# A nanobody against a putative antidote protein from Desulfovibrio

The target is a putative addiction module antidote protein from Desulfovibrio sp. An276, possibly a single domain of it.

Target sequence: MCKVMKQLAVLDMADLLENEEIMAGYLSEIVATGDSDLVLSAICDIVRAKGMAAIASEAGLSREALDAALSPGAPPDLALVLQLLRAFGLKLLVAPA

The binder is a nanobody (VHH) of 119 residues, numbered sequentially rather than by an antibody scheme.

Starting sequence: EVQLVESGGGLVQPGGSLRLSCAASGRTSNILMVGWFRQAPGQEREFVALILIRRGLTDYSDSAKGRFTISRDNAKNTVYLQMNSLKPEDTGVYFCAARHKDDPSYAYWGQGTQVTVSS

Predicted structure:
């Protein structure tokens, strides 16, 4: 799950993503890659940084539901991603490439 | 693959300055972020500074703010850490690390460069 994967990461991304400007920039660069697995990995980093229980509460989900939805192999869920962005205090903007 | 090599460490007196370099080679066009970390003997690595390669946004640890500046030279695939007003507590091995697009679970690390600040 997100917690175990972040525990074993070479770089502790959670400590680096507490700054909202850095968090938004990081996600923006990753979204620009077009790699959905990388986007989900980045979302997991931020959920771990802010706290699984806190983010689940803010998104209106049980902790178990959030953990399952972010698990490797879970089907993509755009509605979930939008909910989590709002919970992070972020909004999604589209710009020309 | 990405390889990172740190350089620029050395022995300096308190109040002095050093500039560290983190030279990247290999598949460097897909590096998303570079950070500097340090490790004193018997302690865990601690965050010093980071830079987002595309946007140029930076962040610093509390101990680095106001004294250290991270920067990049994309033409040379190199990230720098300018360290001013050095203190004995800055002593340690300094590592750079890169987050690469194609390796979401891992960062690439250099082997480190020793910085010693002593009177």
């Amino acid at each position: 799950m997100c917690k175990v994967m972040k525990q074993l990461a070479v770089l502790d991304m959670a400590d680096l993503l507490e700054n909202e400007e850095i968090m938004a920039g990081y996600l923006s660069e990753i979204v620009a890659t077009g790699d959905s697995d990388l986007v989900l990995s980045a979302i997991c980093d931020i959920v771990r940084a802010k706290g699984m229980a806190a983010i689940a509460s803010e998104a209106g989900l049980s902790r178990e539901a959030l953990d399952a939805a972010l698990s490797p192999g879970a089907p993509p869920d755009l509605a979930l991603v939008l909910q989590l962005l709002r919970a992070f205090g972020l909004k999604l903007l589209v710009a020309p490439a | 693959e990405v390889q990172l090599v740190e350089s620029g460490g050395g022995l300096v007196q308190p109040g002095g300055s050093l500039r560290l370099s983190c030279a990247a080679s290999g598949r460097t066009s897909n590096i998303l972020m570079v950070g500097w970390f340090r490790q004193a003997p018997g302690q865990e690595r601690e965050f010093v500074a980071l830079i987002l390669i595309r946007r140029g946004l930076t962040d610093y640890s509390d101990s680095a703010k106001g004294r250290f500046t991270i920067s990049r030279d994309n033409a040379k695939n190199t990230v720098y850490l300018q360290m001013n007003s050095l203190k004995p507590e800055d002593t340690g091995v300094y590592f750079c690390a890169a987050r690469h697009k194609d390796d979401p679970s891992y960062a690439y690390w250099g082997q480190g460069t020793q910085v010693t600040v002593s009177s």

The site spans helices and loops. It offers hydrophobic side chains, including target Leu11, Met13, Leu16, Tyr26 and Leu38, alongside charged ones such as Glu29, Asp45 and Arg48. The nanobody meets it with its three CDR loops and part of its framework.

All structures and outcomes here are computed predictions, plausible but untested by experiment. Each design is compared with its parent, the best design so far.

## Leu50Arg + Asp59Ser

Given Leu50Arg + Asp59Ser, the model expects greatly diminished binding. In the parent's CDR2, Leu50 packs on target Leu16 and Ile22, and Asp59 on Asn19 and Ile22. The variant has no reliable pose, perhaps because arginine brings charge into a hydrophobic contact. The parent stays.

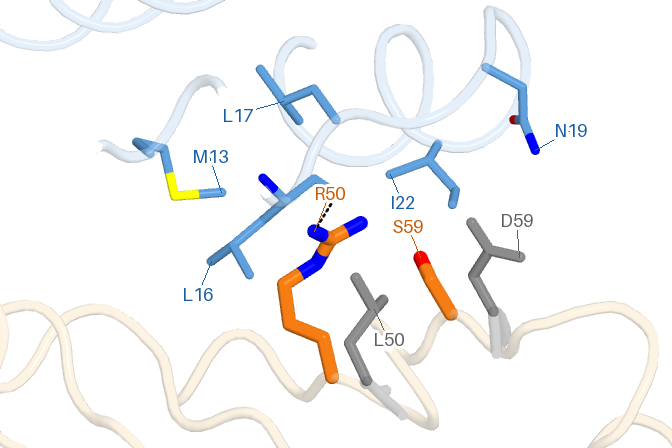
Leu50Arg + Asp59Ser near target Leu16, Asn19 and Ile22, with old side chains gray, new ones orange and target residues blue. Each close-up shows one of several predicted models, with close polar atoms joined by dashes; the text follows the consensus of the predictions, so the two can differ.

## Asp103Ser + Tyr106Phe

Following Asp103Ser + Tyr106Phe, the predicted complex is more stable. Neither CDR3 position holds a steady contact in the parent, and Ser103 still has none. Phe106, however, packs on target Met13 and Leu16, a greasy surface that plausibly prefers a ring without a hydroxyl. Although binder Pro104 leaves target Leu38, this design becomes the parent.

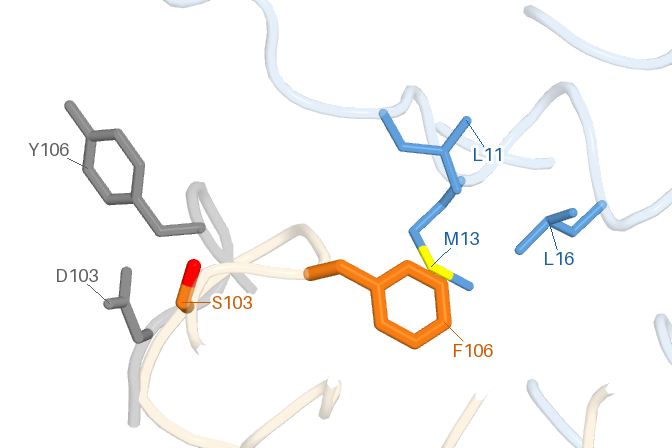
Asp103Ser + Tyr106Phe near target Leu11, Met13 and Leu16, with the old binder laid onto the new pose.

## Arg54Gly + Arg99Gln

Where Arg54Gly + Arg99Gln is made, predicted affinity slips. In CDR2, Arg54 packs on target Glu29 and makes a backbone hydrogen bond to it, whereas glycine only grazes it. In CDR3, Gln99 keeps the hydrogen bond to target Tyr26 but loses arginine's packing on Met13. Either loss could matter, and both swaps are dropped.

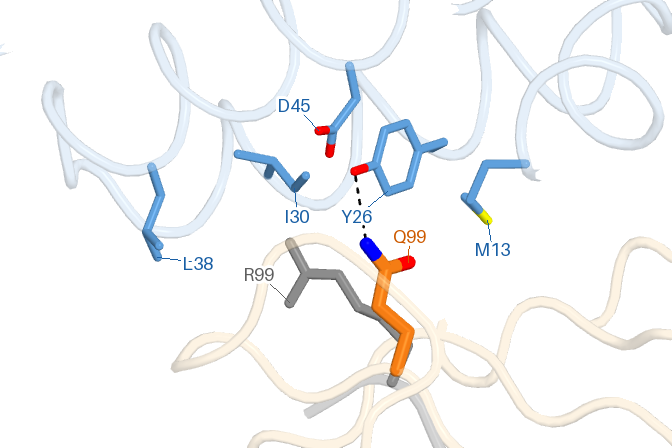
Arg99Gln near target Met13, Tyr26 and Asp45.

## Asn30Ser + Lys101Phe

Asn30Ser + Lys101Phe is predicted to be roughly neutral for binding. Position 30 in CDR1 makes no lasting contact either way. In CDR3, Phe101 trades lysine's packing on target Leu38 for Glu29 and Thr33. Binder Leu32 gains contacts while Arg55 loses its backbone hydrogen bond to target Glu29, so the changes may cancel. The parent is retained.

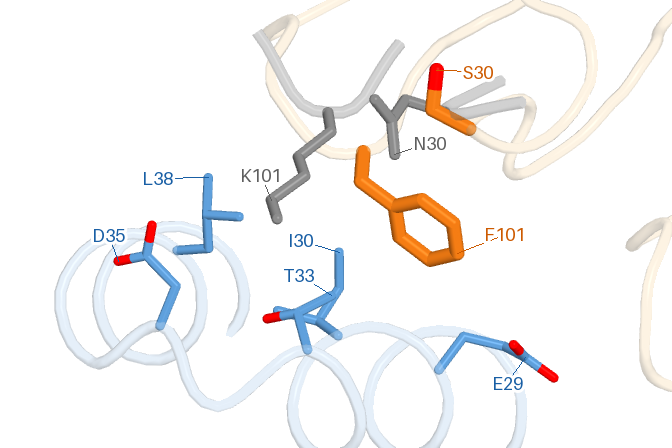
Asn30Ser + Lys101Phe with target Glu29, Thr33 and Leu38.

## Leu52Gln + Leu57Ile

The Leu52Gln + Leu57Ile variant shows far poorer predicted binding and is discarded. These CDR2 leucines lie along a target helix, Leu52 on Gly25 and Tyr26, and Leu57 on Glu21 and Ile22. No dependable pose remains. A polar amide on a nonpolar surface is the likelier cause, though Ile57 may contribute.

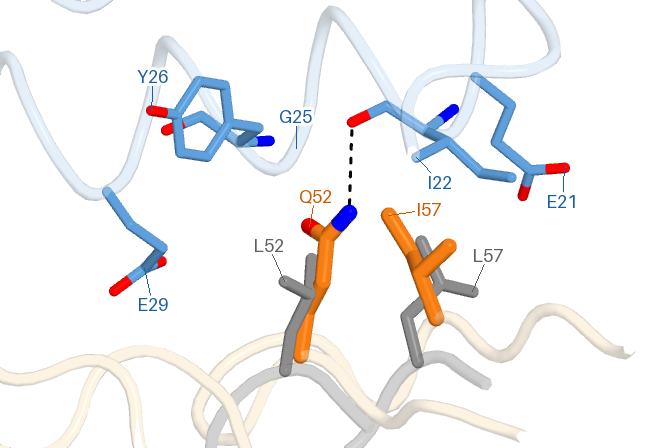
Leu52Gln + Leu57Ile beside target Glu21, Ile22, Gly25 and Tyr26.

## Leu57Tyr + Lys101His

Given Leu57Tyr + Lys101His, the model expects diminished binding. Tyr57 keeps target Glu21 but exchanges Ile22 for Gly25, and His101 moves from Leu38 to Thr33. Giving up these hydrophobic partners, along with binder Arg55's backbone hydrogen bond, may outweigh new packing elsewhere. Neither swap is kept.

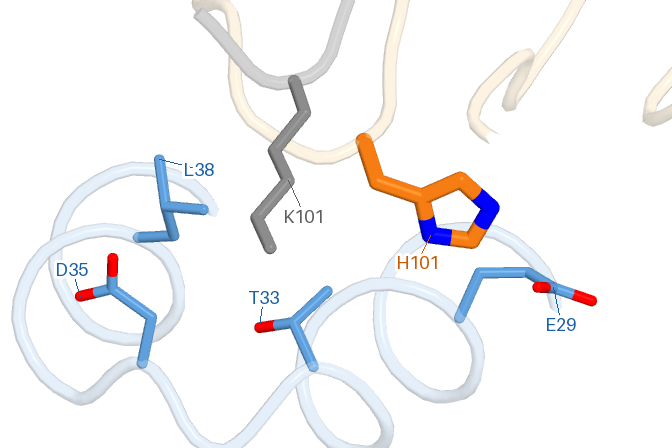
Lys101His near target Thr33 and Leu38.

## Leu52Trp + Phe106Leu

Following Leu52Trp + Phe106Leu, the predicted complex is much less stable, with no well-defined pose. Tryptophan may be too bulky where Leu52 meets target Gly25 and Tyr26, and leucine may cover Met13 and Leu16 less well than Phe106 does. The parent stands.

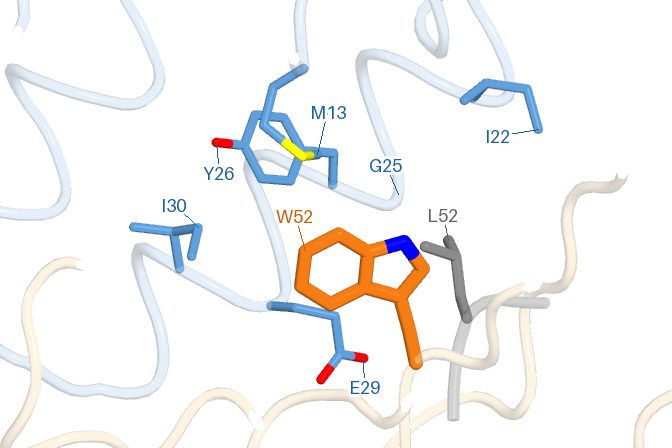
Leu52Trp against target Gly25, Tyr26 and Glu29.

## Arg54His + Phe106Asp

Where Arg54His + Phe106Asp is made, computed affinity falls. His54 still packs on target Glu29, but without the backbone hydrogen bond. The pose shifts, and Asp106 merely brushes target Leu8 and Ala9. A carboxylate is probably a poor substitute for the ring on Met13 and Leu16. The pair is set aside.

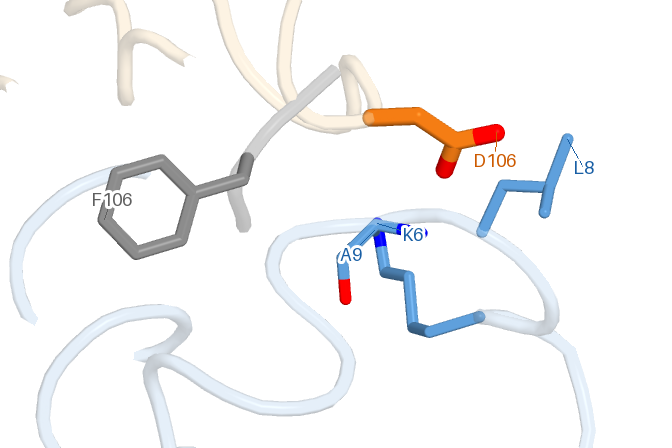
Phe106Asp near target Leu8 and Ala9, with the old binder laid onto the new pose.

## Arg99Pro + Pro104Asp

Arg99Pro + Pro104Asp is predicted to be unfavorable for binding. Where Pro104 touches the target only lightly, Asp104 forms a salt bridge with target Arg48 and a backbone hydrogen bond with Met13. Pro99 keeps Met13 but loses the hydrogen bond to Tyr26, and moving a proline may strain CDR3. Despite the new bonds, the parent stays.

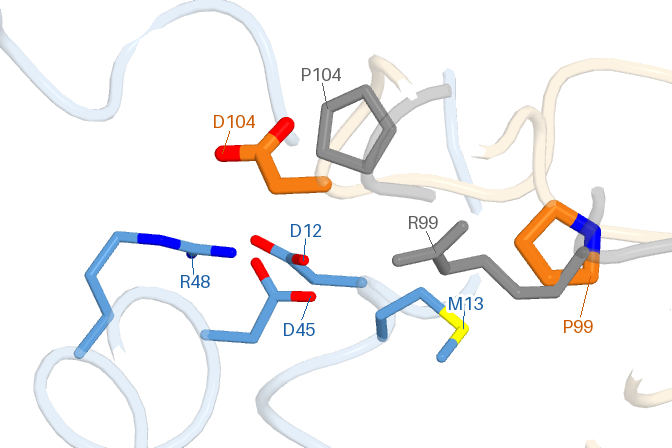
Arg99Pro + Pro104Asp near target Met13 and Arg48, with the old binder laid onto the new pose.

## Arg55Asn + Leu57Asn

The Arg55Asn + Leu57Asn variant shows poorer predicted binding. Arg55's packing and backbone hydrogen bond at target Glu29 fade to a glancing touch, as does Leu57's packing on Glu21 and Ile22. Short, polar asparagines seem to cover this helix badly, and neither is kept.

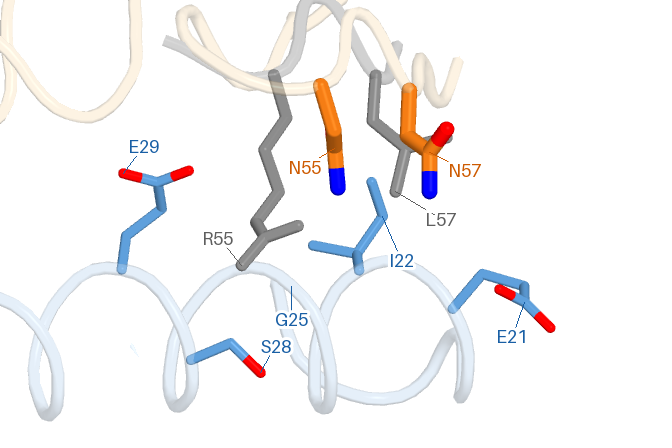
Arg55Asn + Leu57Asn along target Glu21, Ile22, Gly25 and Glu29.

## Leu32Ile + Leu52Gln

Given Leu32Ile + Leu52Gln, the model expects sharply diminished binding, and the parent is unchanged. Leu32 in CDR1 normally rests on target Ile30, but the variant cannot be placed reliably. Gln52 has now had this result with different partners, which suggests that target Gly25 and Tyr26 need a hydrophobic neighbor.

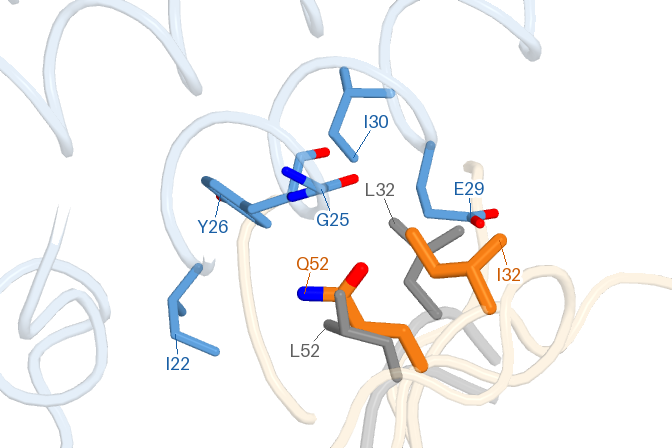
Leu32Ile + Leu52Gln near target Gly25, Tyr26 and Ile30.

## Leu32Asp + Arg55Phe

Following Leu32Asp + Arg55Phe, the modelled complex is far less stable and its pose uncertain. Aspartate puts a charge where leucine meets target Ile30, while phenylalanine removes a positive side chain beside acidic Glu29. Either could be responsible, and both are dropped.

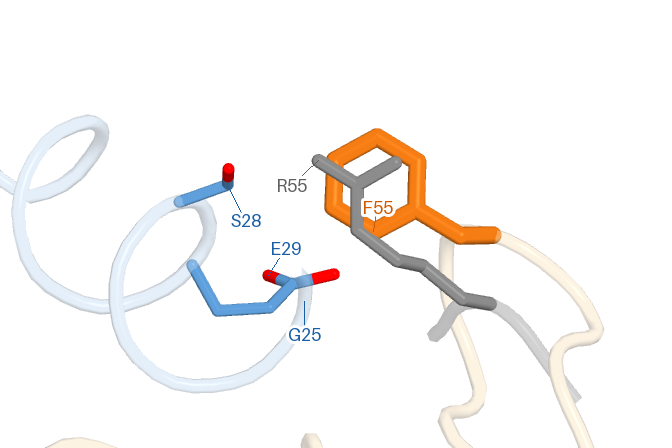
Arg55Phe near target Gly25, Ser28 and Glu29.

## Leu32Tyr + Asp59Trp

Where Leu32Tyr + Asp59Trp is made, predicted affinity climbs. Tyr32 keeps target Ile30 and also reaches Thr33 and Leu38. Trp59 gives up Asn19, packs on Met13, Leu16 and Ile22, and hydrogen bonds to the Leu16 backbone.

The pose shifts, bringing framework Phe37 onto target Val10 and Phe47 onto Leu11, while binder Arg99 loses its hydrogen bond to target Tyr26. Wider hydrophobic coverage probably outweighs that loss. This is the new parent.

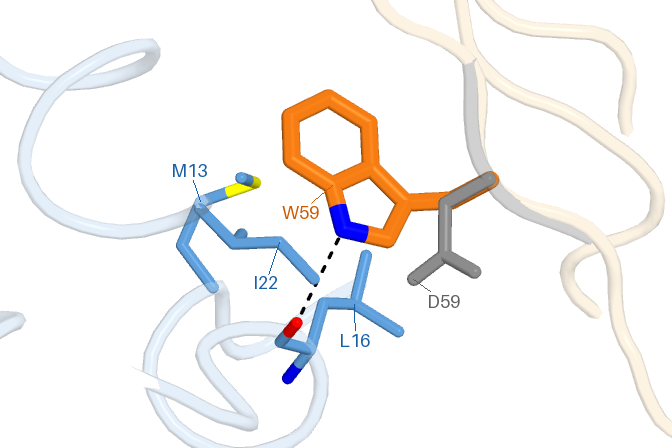
Asp59Trp against target Met13, Leu16 and Ile22, with the old binder laid onto the new pose.

## Arg54Gly + Ser105Ile

Arg54Gly + Ser105Ile is predicted to be favorable for binding. Ile105 in CDR3 packs on target Ala9, where serine has no steady contact. Gly54 largely lets go of target Glu29 and Ala32, but the pose shifts and binder Gly56 and Leu57 take over backbone hydrogen bonding to Glu29.

Arg54Gly fared worse earlier, so its effect may depend on the parent, or the accompanying swap may decide the result. Both swaps are carried forward.

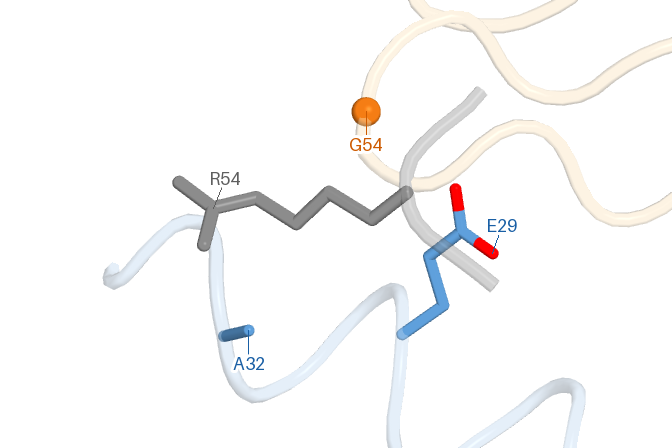
Arg54Gly beside target Glu29 and Ala32.

## Met33Trp + Leu50Val

The Met33Trp + Leu50Val variant shows better predicted binding and becomes the parent. In CDR1, Met33 packs on target Met13 and Tyr26. Trp33 keeps Met13, adds Leu38 and hydrogen bonds to Tyr26, as befits a broad ring with a polar nitrogen. Val50 retains Met13 and gains Leu11, and its smaller size may leave room for the tryptophan.

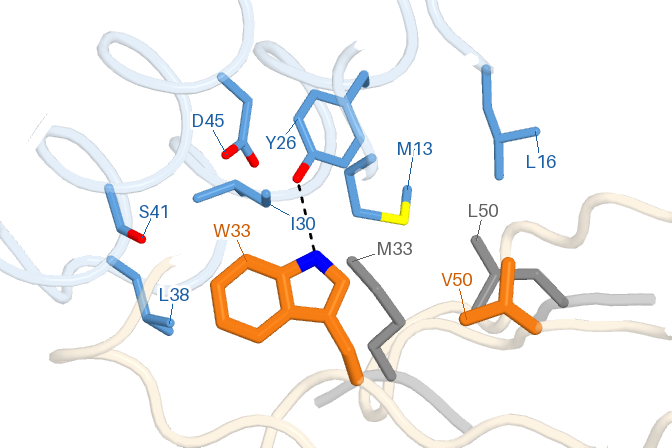
Met33Trp + Leu50Val among target Met13, Tyr26 and Leu38.

## Tyr32Thr + Ser103Ala

Given Tyr32Thr + Ser103Ala, the model expects much weaker binding. Thr32 loses target Thr33 and scarcely reaches Leu38, while Ala103 gives up only a faint touch on Ser41. Binder Trp33 also loses its hold on target Tyr26 and Leu38, suggesting that Tyr32 helps seat its neighbor. The parent is kept.

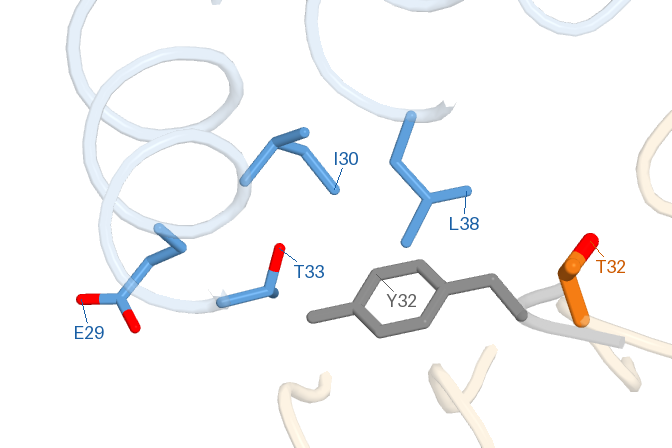
Tyr32Thr near target Thr33 and Leu38.

## Tyr32Leu + Lys101Phe

Following Tyr32Leu + Lys101Phe, the predicted complex is much less stable. Leu32 keeps target Leu38 but not Thr33, and binder Trp33 again loses Tyr26 and Leu38. Phe101 retains Leu38 and a backbone hydrogen bond to Ser41, but forfeits lysine's packing on Asp37 and salt bridge with Asp35. That bridge was absent from the earlier parent that tolerated Lys101Phe. Both swaps are dropped.

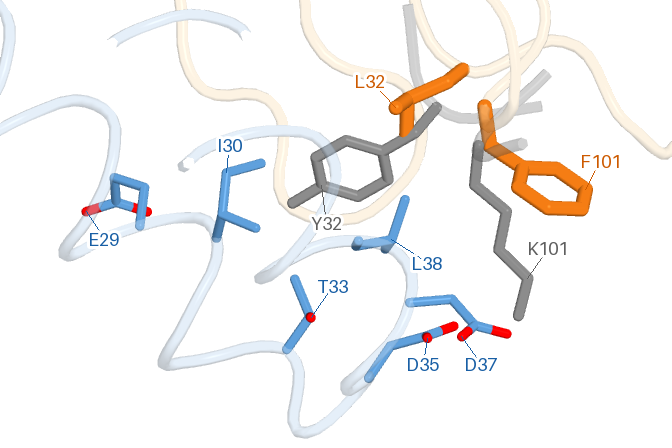
Tyr32Leu + Lys101Phe near target Thr33, Asp35, Asp37 and Leu38.

## Arg99Phe + Asp102Gly

Where Arg99Phe + Asp102Gly is made, predicted affinity drops steeply and no trustworthy pose emerges. Arg99, though near the like charge of target Arg48, hydrogen bonds to Ser41 and forms a salt bridge with Asp45. Phenylalanine's side chain can do neither. Asp102 packs on target Pro72, and glycine there may also loosen CDR3. The parent remains.

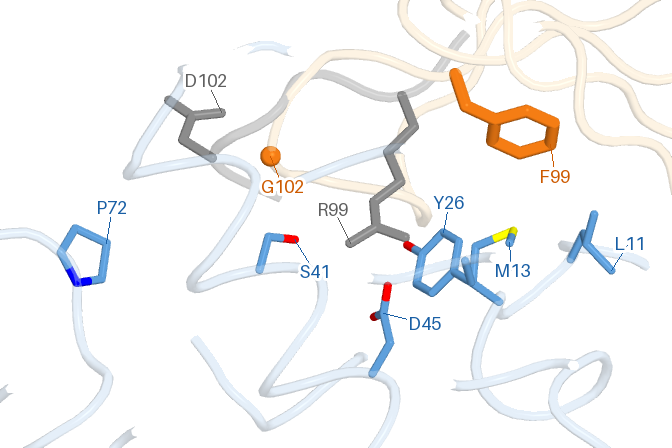
Arg99Phe + Asp102Gly near target Ser41, Asp45 and Pro72.

## Trp33Gln + Leu52Val

Trp33Gln + Leu52Val is predicted to be unfavorable for binding. Gln33 keeps target Met13 and the hydrogen bond to Tyr26 but loses Leu38. Val52 keeps Tyr26 but loses Glu29 and Ile30. Both smaller side chains seem to leave the surface underfilled, and neither is adopted.

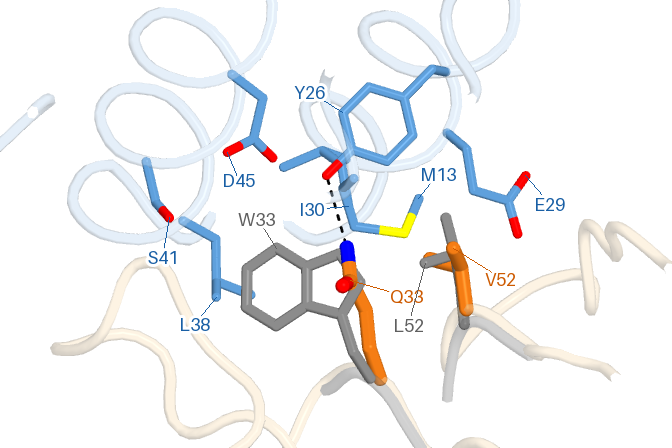
Trp33Gln + Leu52Val among target Met13, Tyr26, Glu29, Ile30 and Leu38.

## The resulting design

The best design is the parent formed by Met33Trp + Leu50Val. It also carries Leu32Tyr, Arg54Gly, Asp59Trp, Asp103Ser, Ser105Ile and Tyr106Phe. Its interface is modelled with confidence, and its predicted binding is far better than that of the start.

Final sequence: EVQLVESGGGLVQPGGSLRLSCAASGRTSNIYWVGWFRQAPGQEREFVAVILIGRGLTWYSDSAKGRFTISRDNAKNTVYLQMNSLKPEDTGVYFCAARHKDSPIFAYWGQGTQVTVSS

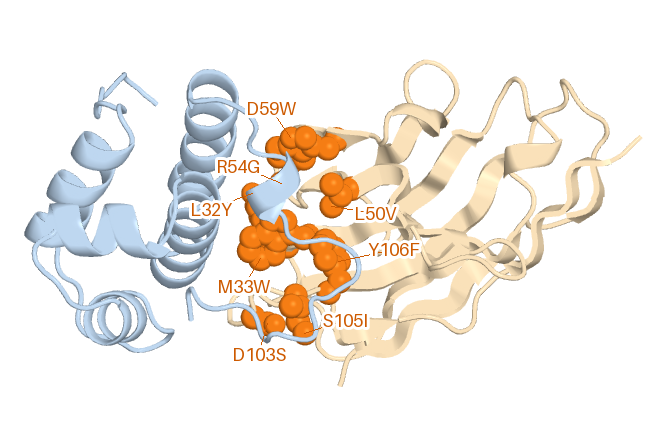
The whole final complex, with the target pale blue, the binder pale orange and side chains that differ from the start as orange spheres.

## What this target wants

The predictions favor broad hydrophobic coverage, although paired swaps leave individual contributions uncertain. Binder Tyr32 covers target Thr33 and Leu38, while Trp33 and Trp59 pack on Met13 and each add a hydrogen bond. Val50, Ile105, Phe106 and framework Phe37, Phe47 and Trp109 cover the target stretch from Ala9 to Leu16. Position 52 appears to need leucine's size and hydrophobicity against target Tyr26, Glu29 and Ile30.

Positive side chains are favored opposite the target's acids: binder Arg55 at Glu29, Arg99 at Asp45 and Lys101 at Asp35. The predictions argue against removing these charges, shrinking the rings at 32 and 33, or putting polar or charged residues at 50, 52, 57 and 106. A new salt bridge is no guarantee of gain, and a swap tolerated in one parent needs testing again when the pose moves.